# Nanobody swaps against a Pantoea cypripedii type III secretion protein

The target was a type III secretion protein from Pantoea cypripedii.

Target sequence: MSPNLFHKLGELNRRRKLQCLAKLDEMQRTIARLDARIADNEQARKQALLSIKQAMLHLTLLQSVGTQEVYDVRLLEAAMRRNILQLETEAEQYQKDKIRHESEAQDLRKIARYFGVKEEKMVRAGARSQKDTCQH

Starting nanobody, numbered sequentially along the chain: QVQLVQSGGGLVQAGGSLRLSCAASVRDDSRNAMGWYRQAPGKQRELVADIFGSRPTYYADSGKGRFTISRDNAKNTVYLQMNRLKPEDTAVYYCHAVAFSPWFSFAWGQGTQVTVSS

The two are predicted to dock like this:
């Protein structure tokens, strides 16, 4: 096998390795964006729960609770519980997407390592072949 | 005492658009929960849309896809954008908000008439 063929095979494996590494970088950036969204959802969920707690505390501070106060607190609680359900649904989807991207990233790391090993093999084989042919 | 001041209603032809506004009269309306309600003659007041912080959290089926609730925190103002209006949307529209400062309380806007002619 000629030294030129080993060089061409080395370059092919290097190119495929670099393509995998570029996809891996994209996956890692997507995972980071999903983490940020999950964190924002957790803060929003905590805020909604605090609003409900604050409204319930308001009712306990009243000596005589009228129908209007109960009605308004029930409106707030209903709004906050709808918000919490929406946030929980979104967080479940973000976690599912994150797990999928983490699995793909792990696979890309393995594939990039494989092409890196093959690149090194072709470079070494090319160097030996060139020495053995005693040059023209 | 926080006051909610509404604007933006009126008469419009079917298929038209209106934007309702609801502004807090004082800066203590840093509430994260606001909503739009409507009441047609002879009907119960119904929730149209809710917003928590800057997140819309509910749209009634009757306006889903046509109505958009939004919030401008810098102006302490909530909007209801109503597109492709139908005669069935004719009602008095009210905004509702929670005030946490100086005291925990609830506020309603004065109401604005929306009339959609066929």
């Amino acid at each position: 096998m000629s030294p030129n063929l080993f060089h061409k095979l080395g370059e092919l494996n290097r190119r495929r390795k670099l393509q995998c590494l570029a996809k891996l970088d994209e996956m890692q950036r997507t995972i980071a964006r999903l983490d940020a969204r999950i964190a924002d959802n957790e803060q929003a969920r905590k805020q909604a729960l605090l609003s409900i707690k604050q409204a319930m505390l308001h009712l306990t501070l009243l000596q005589s609770v009228g129908t209007q106060e109960v009605y308004d607190v029930r409106l707030l609680e209903a709004a906050m519980r709808r918000n919490i359900l929406q946030l929980e649904t979104e967080a479940e989807q973000y976690q599912k997407d994150k797990i999928r991207h983490e699995s793909e990233a792990q696979d890309l790391r393995k594939i990039a390592r494989y092409f890196g090993v093959k690149e090194e093999k072709m470079v070494r084989a090319g160097a030996r072949s060139q020495k053995d042919t005693c040059q023209h | 005492q926080v006051q909610l001041v509404q604007s933006g209603g009126g008469l419009v032809q079917a298929g038209g658009s209106l934007r309702l506004s609801c502004a807090a009269s004082v800066r203590d309306d840093s509430r994260n929960a606001m909503g739009w309600y409507r009441q047609a003659p002879g009907k119960q007041r119904e929730l149209v849309a809710d917003i928590f912080g800057s997140r819309p959290t509910y749209y009634a089926d009757s306006g889903k896809g046509r109505f958009t609730i939004s919030r401008d925190n810098a102006k302490n103002t909530v909007y209801l954008q109503m597109n492709r209006l139908k005669p069935e949307d004719t009602a008095v529209y009210y905004c509702h908000a929670v005030a946490f400062s100086p005291w925990f309380s609830f506020a309603w806007g004065q109401g604005t008439q929306v009339t959609v002619s066929s």

All structures and outcomes here were computed, and none was confirmed by experiment.

## 1. Positions 52 and 55

The first mutant put methionine in place of Phe52 and isoleucine in place of Arg55, both in the binder's CDR2. The starting design had no reliable pose, so their contacts were unknown. The pair was predicted to lower affinity and was dropped. The mutant could not be placed reliably either, leaving the loss unexplained.

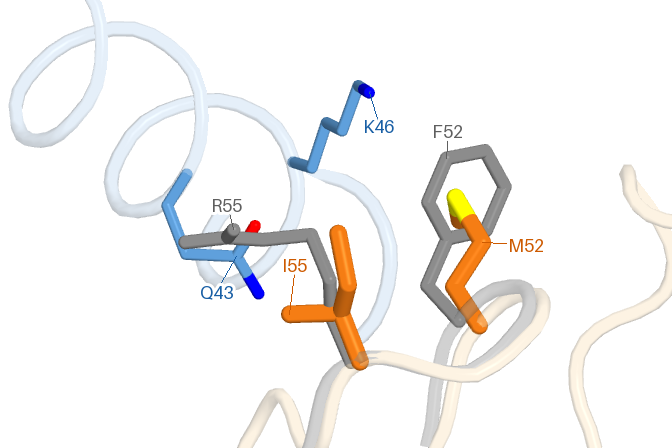
Met52 and Ile55 near target Gln43 and Lys46, with old side chains gray, new ones orange and target residues blue. Each close-up shows one of several predicted models, with close polar atoms joined by dashes; the text counts only contacts that most of the models share.

## 2. Positions 50 and 100

The starting design next received glutamate in place of Asp50 in CDR2 and tyrosine in place of Phe100 in CDR3. After these swaps, the binder showed a gain in predicted affinity and became the working design.

A credible pose emerged, with Glu50 lying against target Ala79 and forming a salt bridge to Arg82, while Tyr100 touched and hydrogen-bonded to target Gln54. The longer acid and the added hydroxyl may both have helped.

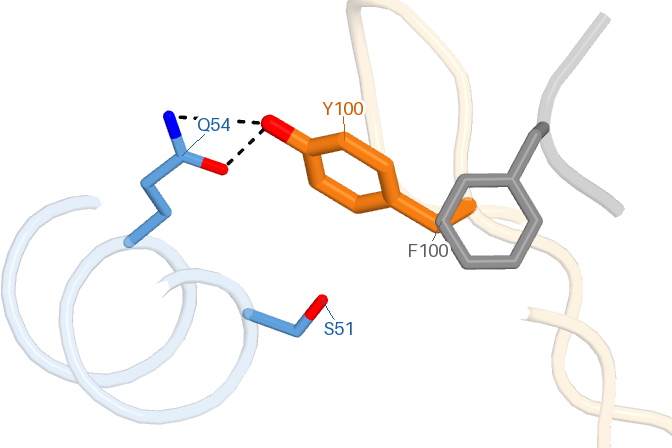
Tyrosine in place of Phe100, with target Ser51 and Gln54.

## 3. Positions 100 and 103

In CDR3, asparagine went in place of Tyr100, the partner of target Gln54, and leucine in place of Trp103, which had no lasting contact. This yielded a binder expected to grip about as firmly as the working design, which stayed unchanged.

Asn100 lost touch with the target, but Leu103 met target His58 and binder Arg55 gained packing against Glu90. These changes may have offset one another.

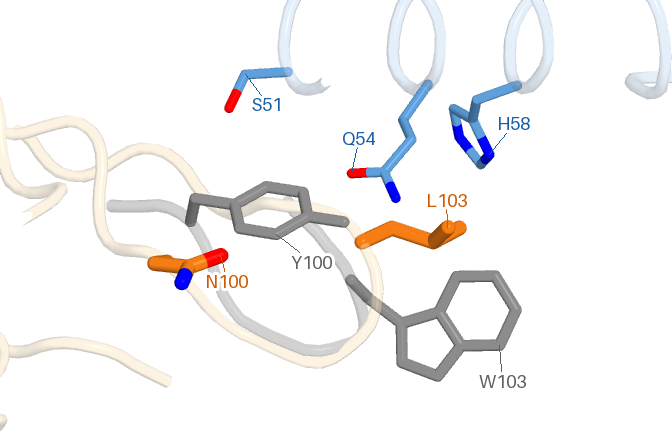
The swaps to Asn100 and Leu103, with target Ser51, Gln54 and His58.

## 4. Positions 31, 58 and 103

This mutant had valine in place of Arg31 in CDR1, glutamate in place of Tyr58 in CDR2 and leucine in place of Trp103. Arg31 had grazed target Gln47 and Met80, Tyr58 had rested against Arg82, and Trp103 had no steady partner.

In predicted binding, it fell far short of the working design and was discarded. No dependable pose remained. Losing the ring against Arg82 may have mattered, even though glutamate offered a complementary charge.

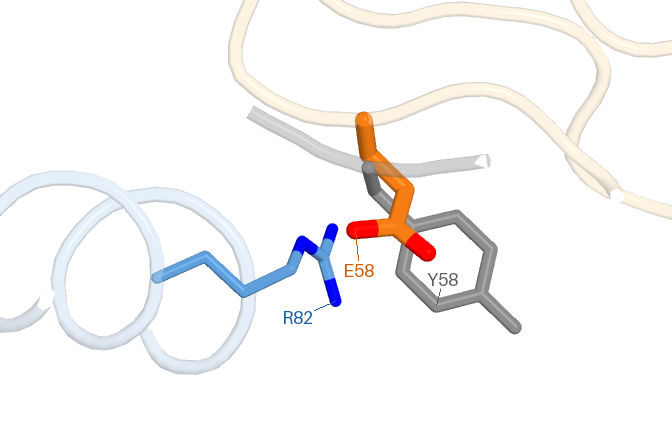
Glutamate in place of Tyr58, with target Arg82.

## 5. Positions 31 and 106

Glutamine went in place of the lightly engaged Arg31, and tyrosine in place of Phe106, a CDR3 residue lying against target Asp72 and Leu76. The mutant was predicted to roughly preserve affinity and was not adopted.

Gln31 still brushed target Gln47, and Tyr106 kept Asp72 but lost Leu76. Apparently the arginine was dispensable and another aromatic ring could serve at 106.

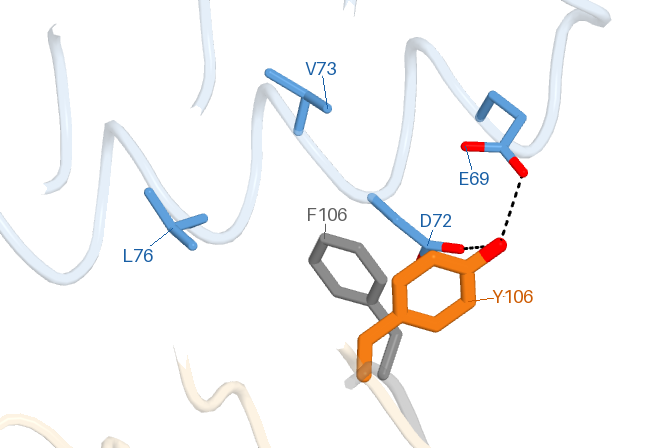
Tyrosine in place of Phe106, with target Asp72, Val73 and Leu76.

## 6. Positions 55 and 104

The binder received tyrosine in place of Arg55 and leucine in place of Phe104. Arg55 had formed a salt bridge with target Glu90, hydrogen-bonded to Asn83 and lain along Gln86 and Leu87. Phe104, in CDR3, had covered target Gln54, Ala55, His58 and Leu76.

After these swaps, modelled affinity dropped sharply, and the working design stood. The pose became uncertain, plausibly because tyrosine could not replace the salt bridge, though neither swap was tested alone.

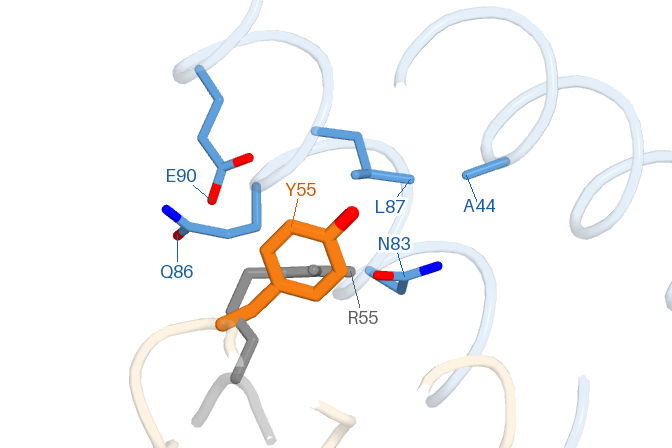
Tyrosine in place of Arg55, with target Asn83, Gln86, Leu87 and Glu90.

## 7. Leucine at positions 55 and 104

Leucine went in place of both Arg55, the partner of target Glu90, and Phe104, which sat against the patch around target Ala55. The resulting binder was expected to grip far less firmly than the working design and was set aside. Again there was no trustworthy pose, consistent with a need for arginine's charge, although this mutant shared Leu104 with the previous one.

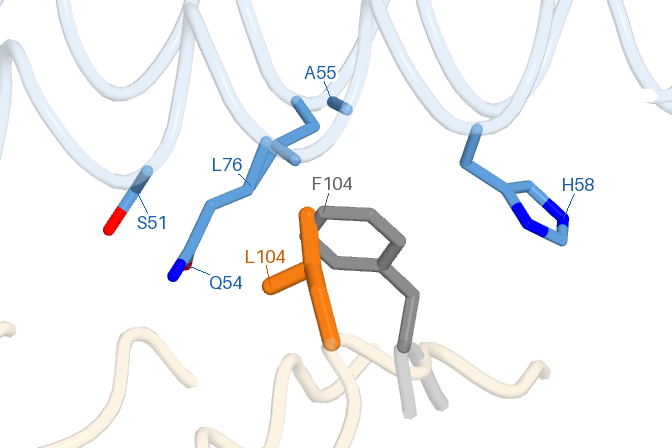
Leucine in place of Phe104, with target Gln54, Ala55, His58 and Leu76.

## 8. Position 52

A single swap put proline in place of Phe52, which had contacted target Ala79, Met80 and Asn83. This mutant far outperformed the working design in predicted binding and replaced it.

Pro52 kept the same partners. Elsewhere, binder Thr57 met target Asn83, His96 hydrogen-bonded to target Asp72 and Tyr100 to target Ser51, while Arg55 lost its hydrogen bond to Asn83. The compact, rigid proline may have shaped CDR2 to sit better against the helix.

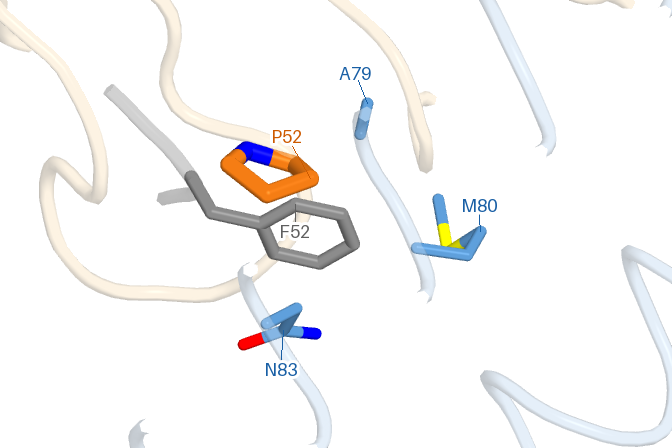
Proline in place of Phe52, with target Ala79, Met80 and Asn83.

## 9. Positions 100 and 104

Leucine went in place of Tyr100, which had touched target Ser51 and Gln54, and tyrosine in place of Phe104, still against Gln54, Ala55, His58 and Leu76. The pair was predicted to lower affinity greatly and was not kept.

Leu100 made no lasting contact. Tyr104 hydrogen-bonded to target Gln54 and the Ser51 backbone but left His58. The new bonds apparently could not make up for the lost contacts.

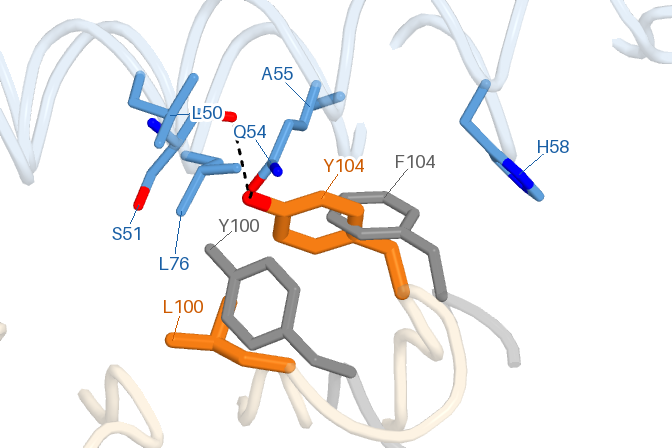
The swaps to Leu100 and Tyr104, with target Ser51, Gln54, Ala55 and His58.

## 10. Positions 57, 58 and 103

This mutant carried isoleucine in place of Thr57 in CDR2, and phenylalanine in place of both Tyr58 and Trp103. Thr57 had touched target Asn83 and Tyr58 target Arg82, while Trp103 remained unengaged. After the swaps, the binder lost predicted affinity relative to the working design and was dropped.

Phe58 kept Arg82, Phe103 found no partner, and the Ile57 backbone bonded to target Gln86. Binder Pro56 gained target Gln86 and Leu87 as Pro52 left Ala79, suggesting a less favorable seating of CDR2.

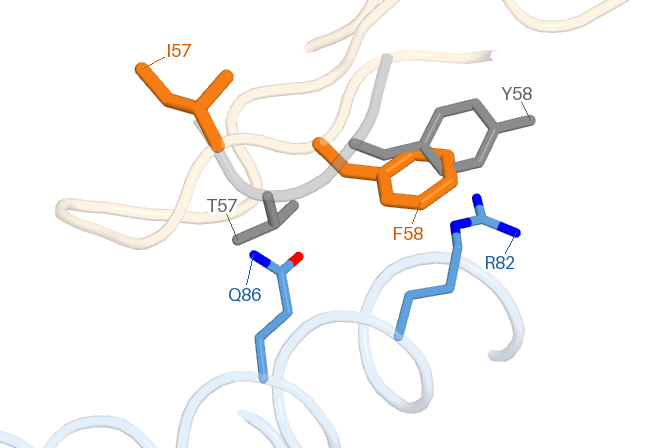
The swaps to Ile57 and Phe58, with target Arg82 and Gln86.

## 11. Positions 33, 56 and 104

Tyrosine went in place of Ala33 in CDR1, glycine in place of Pro56 in CDR2 and leucine in place of Phe104. Ala33 had only grazed target Leu76 and Met80, Pro56 had brushed Gln86, and Phe104 had covered the Ala55 patch. This yielded a binder expected to grip more firmly, and it became the working design.

Tyr33 reached target Ala79, Gly56 skimmed Asn83, and Leu104 kept Ala55 and His58. Binder Arg55 gained packing against target Ala44, a hydrogen bond to Asn41 and a backbone bond to Asn83. Meanwhile, binder Pro52, Thr57 and His96 lost their respective links to Ala79, Asn83 and Asp72. A larger residue at 33 and a more flexible loop may have outweighed those losses. Leu104 was evidently tolerable here, pointing to Arg55's removal as the likelier problem in mutants 6 and 7.

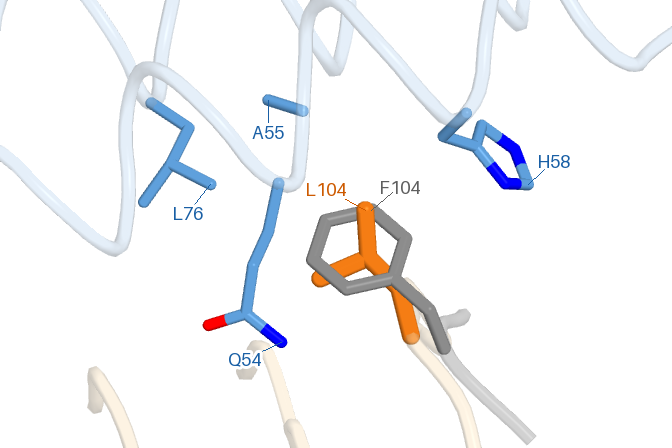
Leucine in place of Phe104, with target Gln54, Ala55, His58 and Leu76.

## 12. Positions 57, 58 and 104

The swaps were isoleucine in place of Thr57, whose backbone had bonded to target Gln86, arginine in place of Tyr58, beside target Arg82, and phenylalanine in place of Leu104, against target Ala55 and His58. The mutant underperformed the working design in modelled binding and was discarded.

Phe104 regained target Gln54 and Leu76, but Ile57 only grazed Gln86, and binder Glu50 and Arg55 lost contacts. Arg58 hydrogen-bonded to Gln86 yet sat close to Arg82, where the like charges probably repelled.

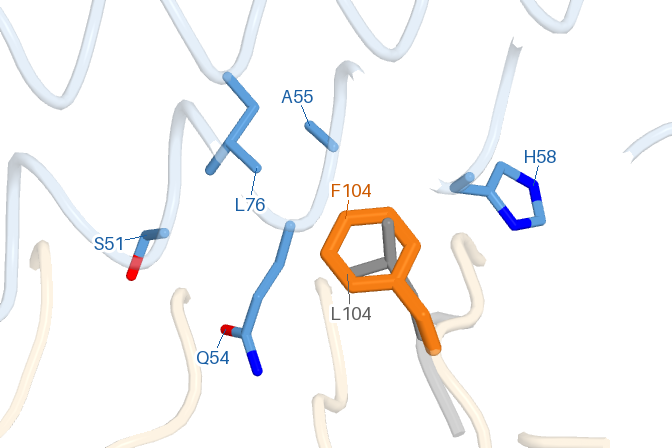
Phenylalanine in place of Leu104, with target Gln54, Ala55, His58 and Leu76.

## 13. Positions 55 and 106

Glycine went in place of Arg55, whose target partners included Asn41, Glu90 and Tyr94, and histidine in place of Phe106, which lay against target Asp72, Val73 and Leu76. The mutant was predicted to lower affinity and was not retained.

Gly55 merely brushed target Gln86, Leu87 and Glu90, and His106 kept only Leu76. The pose shifted, bringing binder Gln44 and Arg45 to target Tyr71, but this apparently did not repay the lost salt bridge and hydrogen bonds.

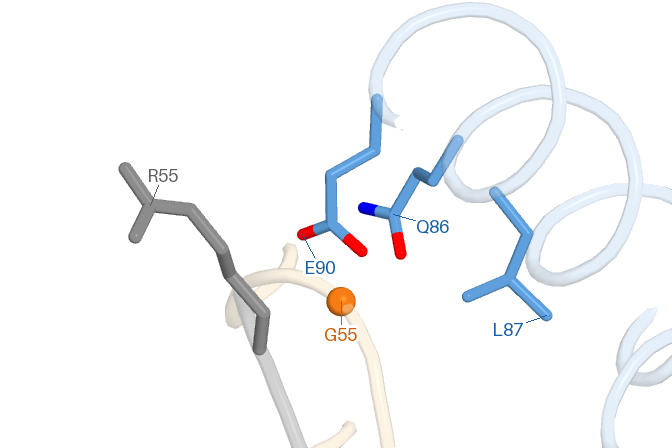
Glycine in place of Arg55, with target Gln86, Leu87 and Glu90.

## 14. Positions 55, 104 and 106

This mutant had histidine in place of Arg55, isoleucine in place of Leu104 and lysine in place of Phe106. The old residues had engaged the target around Glu90, His58 and Val73, respectively. After the swaps, computed affinity fell far below that of the working design, which was kept.

No reliable pose survived. Disturbing a salt bridge and hydrophobic packing together may have left too little anchorage.

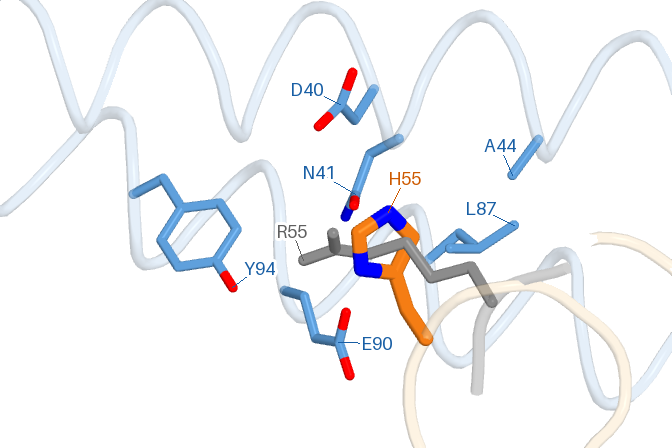
Histidine in place of Arg55, with target Asn41, Ala44, Glu90 and Tyr94.

## 15. Positions 50 and 58

Serine went in place of both Glu50 and Tyr58, which had held target Arg82 by a salt bridge and by packing, respectively. This gave a binder expected to grip far less firmly than the working design, and it was dropped.

Ser50 had no steady partner, and Ser58 scarcely reached Arg82. Serine was probably too short at both sites, and new packing by binder Tyr33 and Pro52 did not appear to compensate.

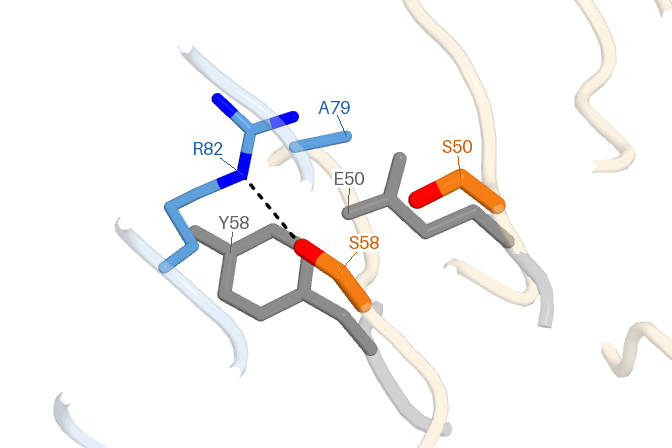
The swaps to Ser50 and Ser58, with target Ala79 and Arg82.

## The resulting design and what the target favored

Mutant 11 was the best design overall, carrying Tyr33, Glu50, Pro52, Gly56, Tyr100 and Leu104. It was predicted to bind far better than the start, with moderate confidence in its interface.

Final sequence: QVQLVQSGGGLVQAGGSLRLSCAASVRDDSRNYMGWYRQAPGKQRELVAEIPGSRGTYYADSGKGRFTISRDNAKNTVYLQMNRLKPEDTAVYYCHAVAYSPWLSFAWGQGTQVTVSS

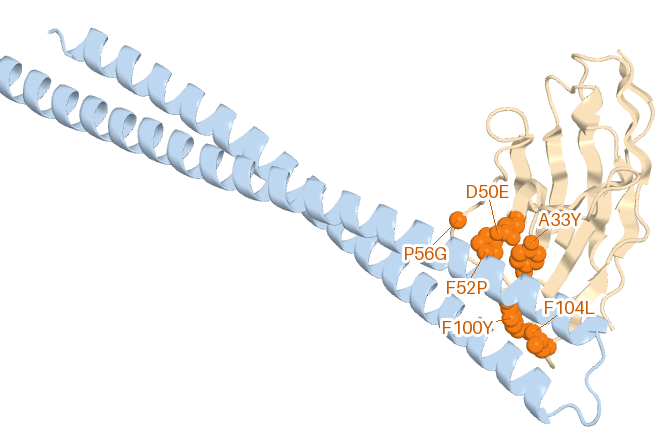
The final complex, with the target pale blue, the binder pale orange and side chains that differ from the start as orange spheres.

The predictions favored a CDR2 that complemented the charges on the target's helices: Glu50 and Tyr58 against target Arg82, and Arg55 reaching target Glu90, Asn41 and Tyr94. Proline at 52, against target Asn83, was the only swap whose benefit was isolated.

Elsewhere they favored tyrosine at 100 for bonding to target Ser51, tyrosine at 33 over Ala79, a nonpolar side chain at 104 against Ala55 and His58, and phenylalanine or tyrosine at 106 beside Asp72. Binder Tyr37, Val98 and Trp108 completed the packing around target Leu75 and Leu76, while positions 31 and 103 seemed to contribute little.

On the evidence of combined swaps, the predictions argued against replacing Arg55 or Tyr58, shortening the partners of target Arg82, or placing a positive charge beside it.